Q: The target is a KTSC domain-containing protein, with this sequence: MPHVQSEAVAQIEYDAPSRTLFVRFTSGEWYSYFDVPPRVREAFEAAESKGRFFQEHIRDRYAYQGPLEVSA

The starting binder is a nanobody: EVKLVESGGGLVQPGGSLRLSCAASGFPFSTTITGWYRQTPGKQRDLVADIDSGGNIFYGDSVKGRFTISRDNTKNTVYLQMNSLKPEDTAVYYCARIDLENDQMKVYWGQGTQVTVSS

A model of the two together, with the target as the first chain:
Amino acid sequence: MPHVQSEAVAQIEYDAPSRTLFVRFTSGEWYSYFDVPPRVREAFEAAESKGRFFQEHIRDRYAYQGPLEVSA
Amino acid sequence: EVKLVESGGGLVQPGGSLRLSCAASGFPFSTTITGWYRQTPGKQRDLVADIDSGGNIFYGDSVKGRFTISRDNTKNTVYLQMNSLKPEDTAVYYCARIDLENDQMKVYWGQGTQVTVSS
């Protein structure tokens, strides 16, 4: 089971045209979460605890891929 | 198109300092994630530091407290102030632009600047 997804959320980014939510964990790695509605992104941005919001509303609700690789 | 030009590398003694600069053309740094990676021969490029469009900064563990990233949006330039340099910091340092778009991460690299820390 991916250890990284249980870490604290460091940053989030969102691509509105594709409805893709990008989550960076404290490991430094990015994951993409698919088909995330803009309203959910707005709620995530506003959350008091990004980690709790992620665990409760993102982790098990949306398909994802990652960690995203940095090409050389 | 997209171009990244690094400068400021060189030879320095342990404990010394250097300041790297990365000037961008073809895109504003204020709208993307930009930063620095480094690479030693035979190894993959490691994250040093980056700064996102909102000004949030992420540092690699080995450089926290010693390196400082900053961005000047009026000059479309990102800086890396490297203090307390160690031989282990010897590497080629690459400026990077990171695009998080669709379901992918696409990275644009500069050509790199050599930093050598040796007595």
């Amino acid at each position: 089971m991916p250890h990284v997804q249980s870490e604290a959320v460091a940053q989030i980014e969102y691509d509105a045209p594709s409805r893709t939510l990008f989550v960076r964990f404290t490991s430094g790695e990015w994951y993409s979460y698919f088909d995330v509605p803009p309203r959910v992104r707005e709620a995530f941005e506003a959350a008091e605890s990004k980690g709790r919001f992620f665990q409760e509303h993102i982790r098990d609700r949306y398909a994802y891929q990652g960690p995203l690789e940095v090409s050389a | 198109e997209v171009k990244l030009v690094e400068s400021g590398g060189g030879l320095v003694q342990p404990g010394g300092s250097l300041r790297l600069s990365c000037a961008a053309s073809g895109f504003p740094f204020s709208t993307t994630i930009t930063g620095w990676y480094r690479q030693t021969p035979g190894k993959q490029r490691d994250l040093v530091a980056d700064i996102d469009s909102g000004g949030n900064i992420f540092y690699g563990d080995s450089v926290k407290g010693r390196f400082t990233i900053s961005r000047d949006n009026t000059k479309n330039t990102v800086y890396l102030q490297m203090n307390s340099l160690k031989p282990e910091d010897t590497a080629v340092y690459y400026c990077a632009r990171i695009d998080l778009e669709n379901d992918q991460m696409k990275v644009y690299w500069g050509q790199g600047t050599q930093v050598t820390v040796s007595s």

Where do they meet?

A: Mostly on the target's strands and adjoining loops. Numbering each chain sequentially, the binder's CDR2 lies against target Ala10, Gln11 and Arg24, while CDR3 covers target Phe22, Trp30 and Phe34. Binder Ile33 in CDR1 also touches target Trp30, and the binder's framework residues Tyr37 and Trp109 rest on target Val70. All structures and effects here are computed, not measured.

Q: With that design as the template, how does binding shift, if at all, with F58N and E101K together?

A: It shifts sharply downward in the prediction. Binder Phe58 in CDR2 lies against target Ala10, Arg24, Thr26 and Gly28, whereas Glu101 in CDR3 only grazes target Asp15 and Phe22. The variant cannot be placed reliably. Losing a broad aromatic contact is a plausible cause, but this pair cannot separate the two swaps.

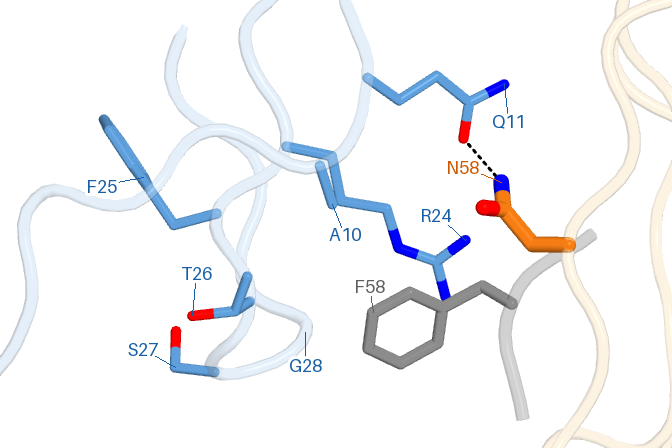
F58N is shown by target Ala10, Arg24, Thr26 and Gly28, with the old side chain gray, the new one orange and target residues blue. Only one of the repeated predictions is pictured each time, with dashes for its possible hydrogen bonds; the text counts only contacts that most of the models share.

Q: What happens when the binder carries N56L?

A: Predicted binding improves. Asn56 in CDR2 hardly reaches target Gln11, while leucine settles against it. Glutamine has a nonpolar stretch below its amide, which may suit a hydrophobic neighbor. Although binder Val107 loses contact with target Val70, N56L joins the template.

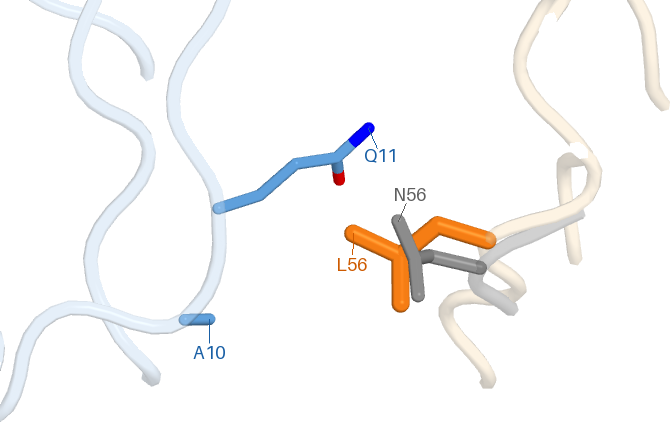
N56L is shown beside target Ala10 and Gln11.

Q: Could L56Q boost affinity for the target?

A: No, it is expected to reduce binding. Glutamine keeps the packing against target Gln11 and adds a hydrogen bond to the backbone of target Ala10. That bond may not repay the cost of stripping water from a polar amide. Leu56 stays in the template.

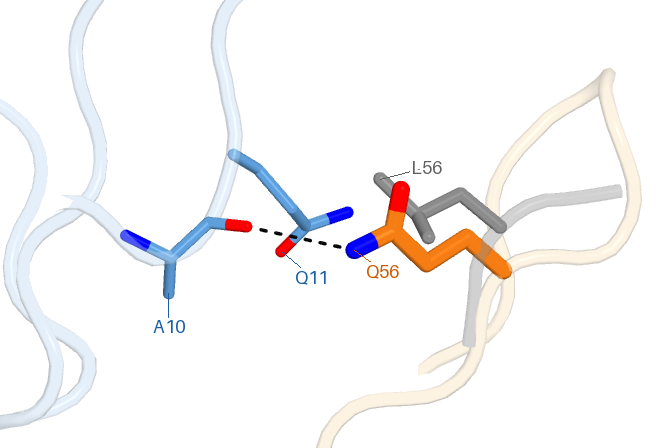
L56Q is shown beside target Ala10 and Gln11.

Q: Does D103R strengthen or weaken the complex?

A: It does neither, as modelled. Asp103 in CDR3 rests on target Phe34. Arginine keeps that contact and adds packing with target Thr20, a backbone hydrogen bond with target Ser32 and a salt bridge to target Asp35. Restraining a long, flexible side chain may offset those gains. The template is unchanged.

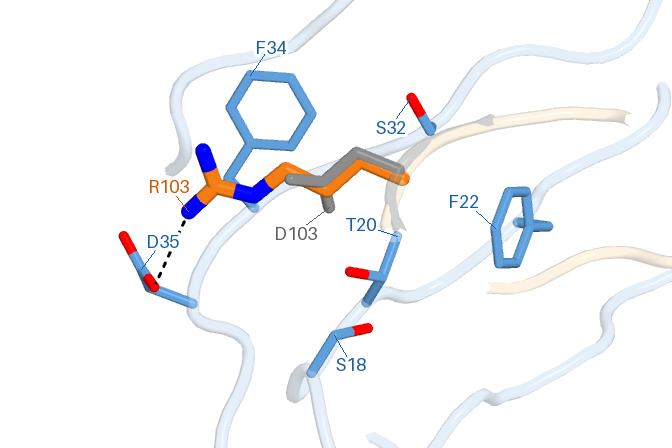
D103R appears with target Thr20, Ser32, Phe34 and Asp35.

Q: Should D50T go into an affinity-maturation round?

A: No; it is predicted to undermine binding badly. Asp50 in CDR2 forms a salt bridge with target Arg24. With neutral threonine that pairing is gone, and the binder takes a different pose, in which its Thr50 hydrogen-bonds to target Gln65. This suggests that the salt bridge helps set the binder's orientation.

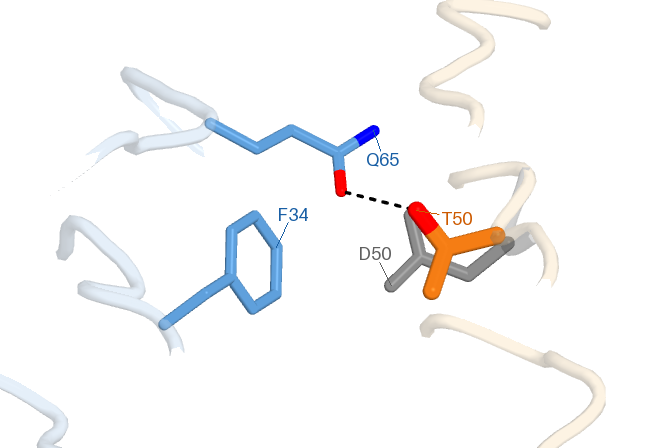
D50T is shown near target Phe34 and Gln65, with the old binder laid onto the new pose.

Q: How does binding shift with D52N and D103R together?

A: It shifts upward in the prediction, and both swaps enter the template. Asp52 in CDR2 hydrogen-bonds to target Gln11 but sits near target Glu13, another negative charge. Asparagine is similar in size, uncharged, and hydrogen-bonds to that glutamate. Binder Arg103 again engages target Ser32, Phe34 and Asp35. Elsewhere, binder Val107 regains target Val70, and binder Trp109 loses its hydrogen bond to the backbone of target Ser71. Since D103R alone makes no clear difference, the gain probably comes from turning a repulsion into a hydrogen bond.

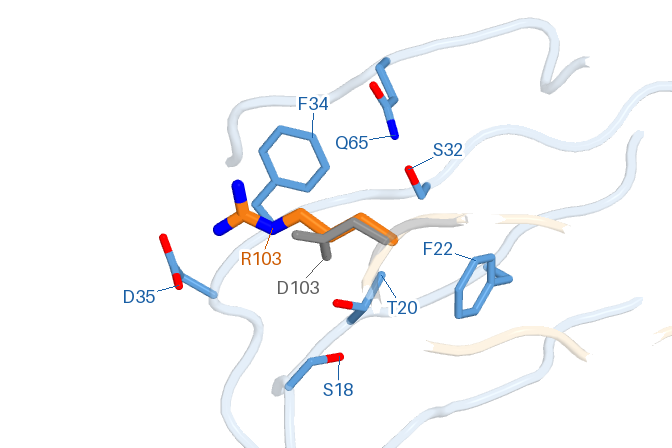
D103R appears with target Ser32, Phe34, Asp35 and Gln65.

Q: What happens when the binder carries D50K and F58Y?

A: Predicted binding deteriorates severely, and no dependable pose emerges. Lysine would put a positive charge where binder Asp50 pairs with the positive target Arg24. Tyrosine adds a hydroxyl to a ring already lying against target Ala10, Arg24 and Gly28. Charge reversal seems the likelier problem, though either swap could contribute.

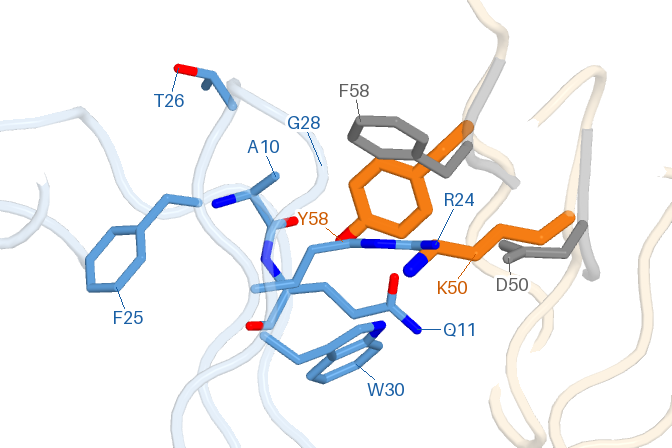
F58Y and D50K are laid onto the earlier design's pose, near target Ala10, Arg24, Gly28 and Trp30.

Q: Could D50Y with E101W boost affinity?

A: No, the pair is expected to reduce binding greatly. Tyrosine replaces the small acidic partner of target Arg24 with a bulky neutral ring, and tryptophan adds bulk where binder Glu101 only brushes target Asp15 and Phe22. With no trustworthy pose, the new contacts are unknown, but the loss fits the result for D50T.

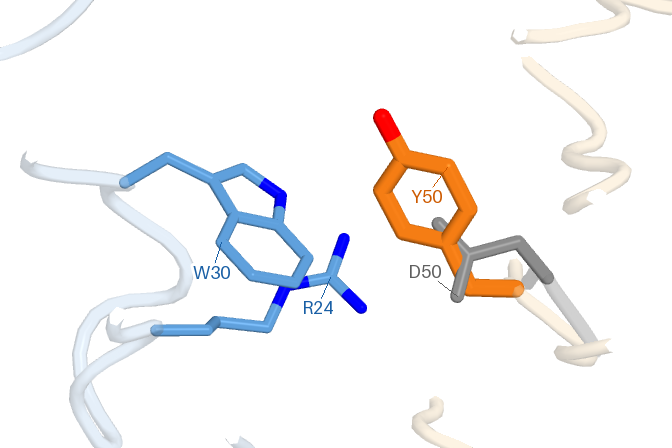
D50Y is laid onto the earlier design's pose, beside target Arg24 and Trp30.

Q: Does N52S strengthen or weaken the complex?

A: It weakens the modelled complex. Binder Asn52 hydrogen-bonds to target Glu13, whereas serine only skims that residue and target Gln11. Binder Phe58 picks up target Thr26, without making up the difference. Being neutral is apparently not enough: the side chain also needs to reach its partner.

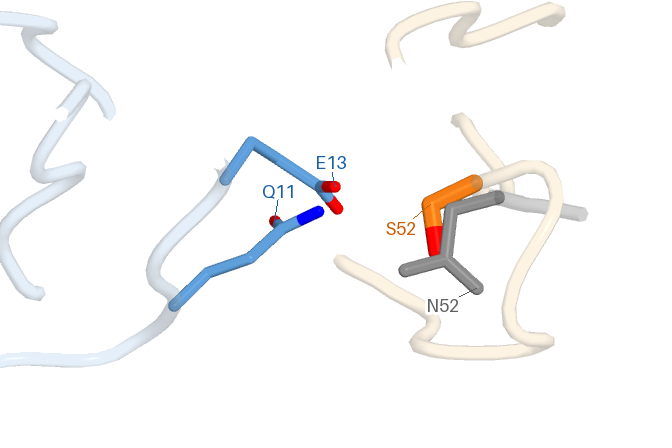
N52S is shown with target Gln11 and Glu13.

Q: Should E101K by itself go into the maturation round?

A: Yes; it is predicted to boost binding, and it joins the template. Where glutamate scarcely touches target Asp15, lysine packs against it, plausibly helped by their opposite charges, though no salt bridge appears. Binder Trp109 recovers its hydrogen bond to target Ser71, while binder Ile33 and Val107 lose target Trp30 and Val70, respectively. This also points to F58N as the harmful half of the first variant, although the template differs.

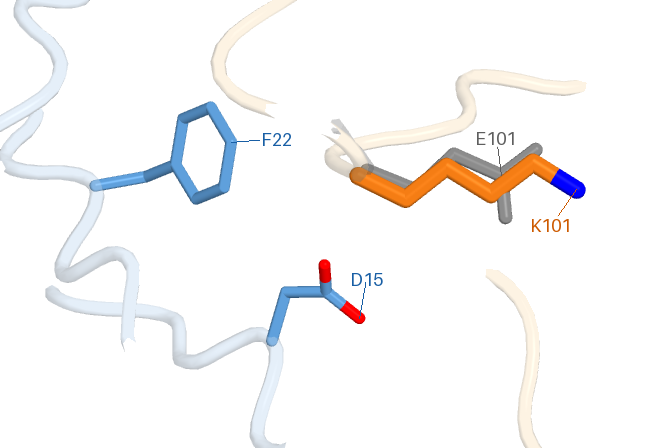
E101K is shown with target Asp15 and Phe22.

Q: How does binding shift, if at all, with N102S?

A: The computed shift is downward. Asn102 in CDR3 makes a backbone hydrogen bond with target Asp15, but serine makes only glancing contact with target Asp15 and Ser18. Next door, binder Arg103 loses its backbone hydrogen bonds with target Ser32 and Gln65, so asparagine may help hold this part of the loop in place.

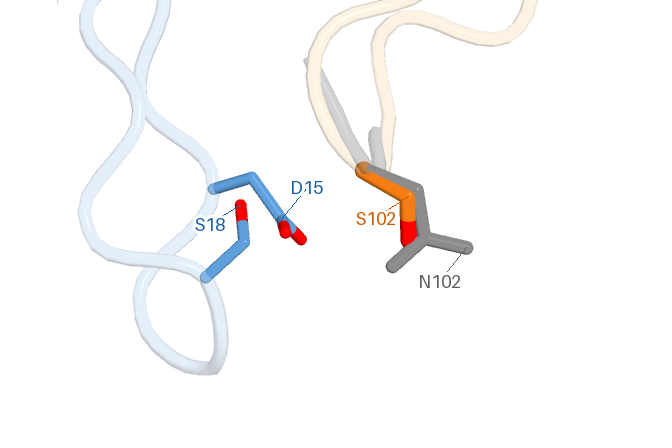
N102S appears beside target Asp15 and Ser18.

Q: What happens with N52H and L56T together?

A: Binding is predicted to deteriorate. Histidine still hydrogen-bonds to target Glu13 and also packs against it, and threonine still touches target Gln11. However, binder Ile33 trades target Glu13 for Trp30, and binder Lys101 loses target Asp15. The larger ring may nudge the loops, or threonine may offer too little nonpolar surface; the two effects cannot be separated.

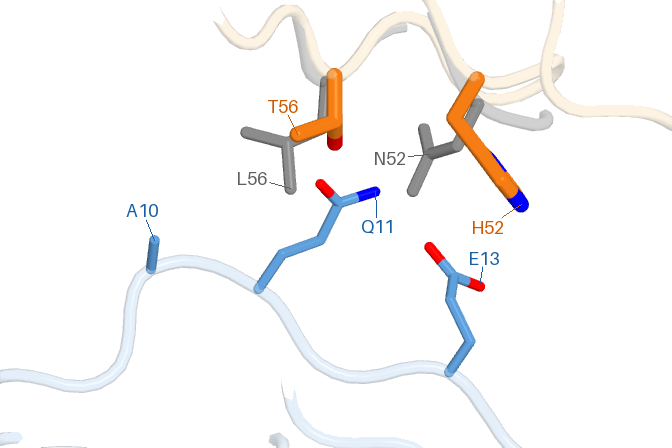
N52H and L56T are shown with target Ala10, Gln11 and Glu13.

Q: Could S53A boost affinity?

A: No, predicted binding stays about level. Neither serine nor alanine at this CDR2 position keeps a steady contact with the target, so the hydroxyl seems dispensable. Binder Arg45 loses its contact with target Ala72 at no evident cost. The template keeps serine.

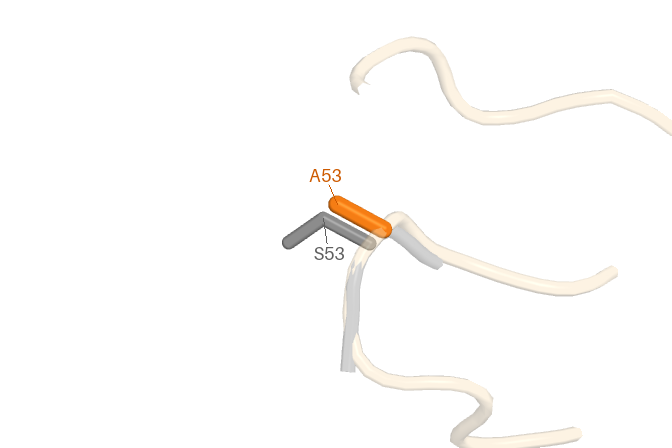
S53A is shown with no target residue close enough to be drawn.

Q: Does D50L strengthen or weaken the complex?

A: It weakens it greatly in the prediction, leaving the binder's placement uncertain. Leucine branches much as aspartate does but has no charge to offer target Arg24. Hydrophobic bulk seems to be no substitute for the salt bridge.

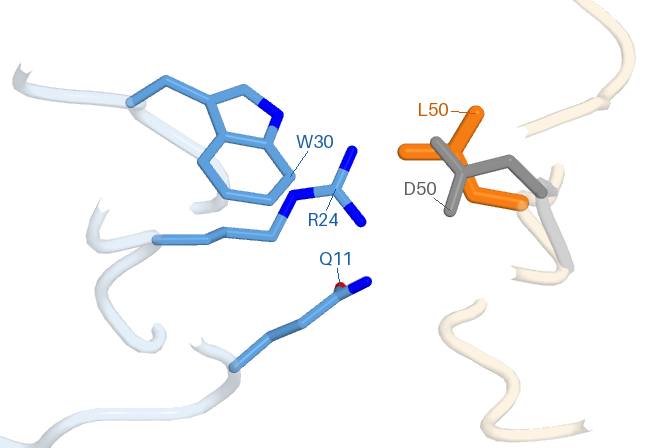
D50L is laid onto the earlier design's pose, near target Gln11, Arg24 and Trp30.

Q: Should K101P go into the maturation round?

A: No; it is expected to undermine binding severely. Binder Lys101 lies against target Asp15, while proline makes no lasting target contact. Proline also restricts the backbone and removes an amide hydrogen, so it may distort CDR3 between binder Leu100 and Asn102, both of which touch the target.

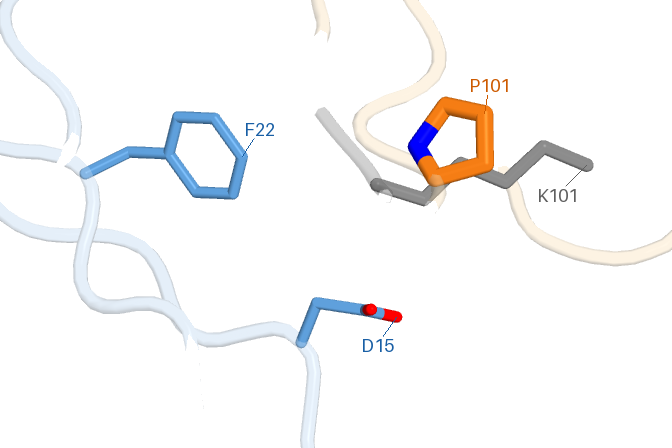
K101P appears with target Asp15 and Phe22.

Q: How does binding shift with D50F and F58W?

A: It shifts far downward in the prediction, with no reliable pose. Both original residues meet target Arg24, binder Asp50 through charge and binder Phe58 through packing. The swaps remove the charge and enlarge both side chains, which may crowd the arginine. Whether F58W alone would be tolerated remains open.

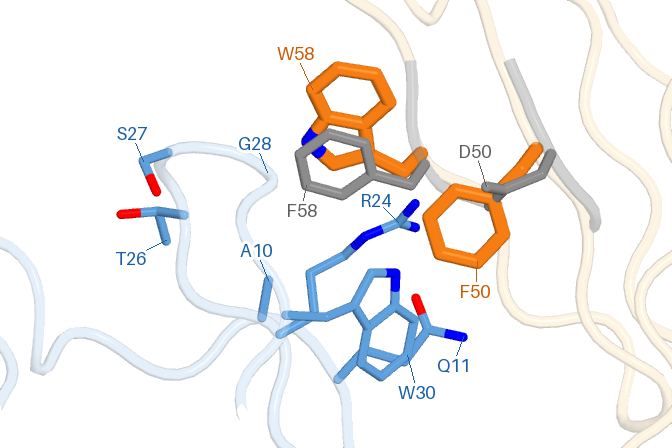
F58W and D50F are laid onto the earlier design's pose, near target Ala10, Arg24, Gly28 and Trp30.

Q: What happens when the binder carries N102F?

A: Modelled binding deteriorates sharply. The backbone hydrogen bond with target Asp15 gives way to one with target Ser32, and the ring leans on target Phe34. Binder Ile33, Asn52 and Ser53 gain contacts, but binder Tyr37, Arg45 and Lys101 lose target Val70, Ala72 and Asp15, respectively. Accommodating the ring apparently unsettles contacts well beyond its own loop.

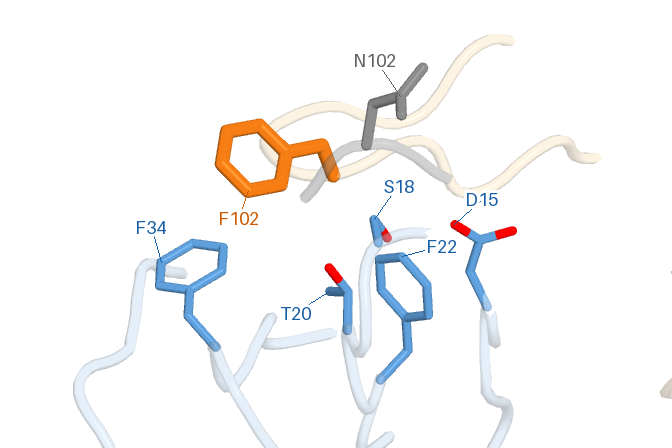
N102F is shown among target Asp15, Ser18, Thr20, Phe22 and Phe34.

Q: Could D50E boost affinity?

A: No, it is predicted to reduce binding greatly. Glutamate still forms the salt bridge with target Arg24, so the contacts do not explain the loss. Its extra methylene may make the pairing strained, which would mean that length matters here as well as charge.

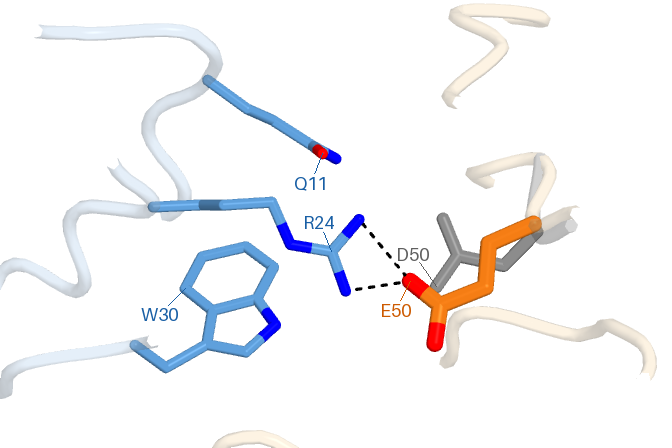
D50E appears with target Gln11, Arg24 and Trp30.

Q: Does N102Y strengthen or weaken the complex?

A: It weakens the predicted complex, though less than N102F does. Tyrosine likewise exchanges target Asp15 for a backbone hydrogen bond with target Ser32 and contact with target Phe34. Binder Trp109 also loses its hydrogen bond to target Ser71. Both rings, like serine, give up the bond with target Asp15, which suggests that it is worth more than the replacements.

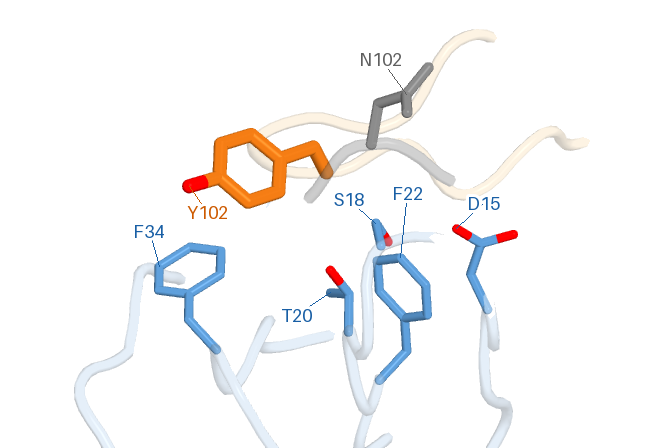
N102Y is shown among target Asp15, Ser18, Thr20, Phe22 and Phe34.

Q: Which design comes out best overall?

A: The template carrying D52N, N56L, E101K and D103R. Its interface is confidently modelled, and it is predicted to bind far better than the start. Its sequence is: EVKLVESGGGLVQPGGSLRLSCAASGFPFSTTITGWYRQTPGKQRDLVADINSGGLIFYGDSVKGRFTISRDNTKNTVYLQMNSLKPEDTAVYYCARIDLKNRQMKVYWGQGTQVTVSS

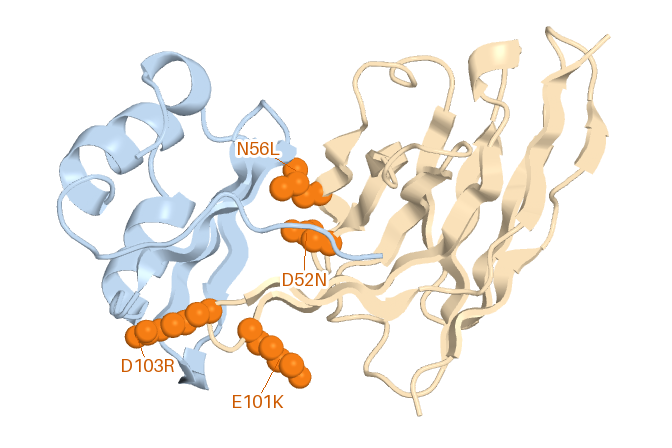
The whole final complex is shown with the target pale blue, the binder pale orange and the side chains that differ from the start as orange spheres.

Q: What does this target want from a binder?

A: Above all, the predictions favor aspartate at binder position 50, facing target Arg24. Every variant that replaces it fares far worse, even with glutamate. Binder Phe58 meets the same arginine and looks worth keeping, although it is never changed alone.

Near the target's acidic Glu13 and Asp15, they favor dropping negative charge from the binder: asparagine at 52 to make a hydrogen bond, and lysine at 101. They also prefer leucine at 56 against target Gln11, and asparagine at 102 beside target Asp15. Binder position 53 accepts serine or alanine, and 103 aspartate or arginine.

The modelled hydrophobic contacts, untested by swaps, come largely from binder Leu100 and Met105 around target Trp30, and binder Tyr37 and Trp109 on target Val70. The changes to avoid are replacing binder Asp50, serine at 52 or 102, glutamine at 56, proline at 101 and aromatic rings at 102, even where a swap appears to add contacts.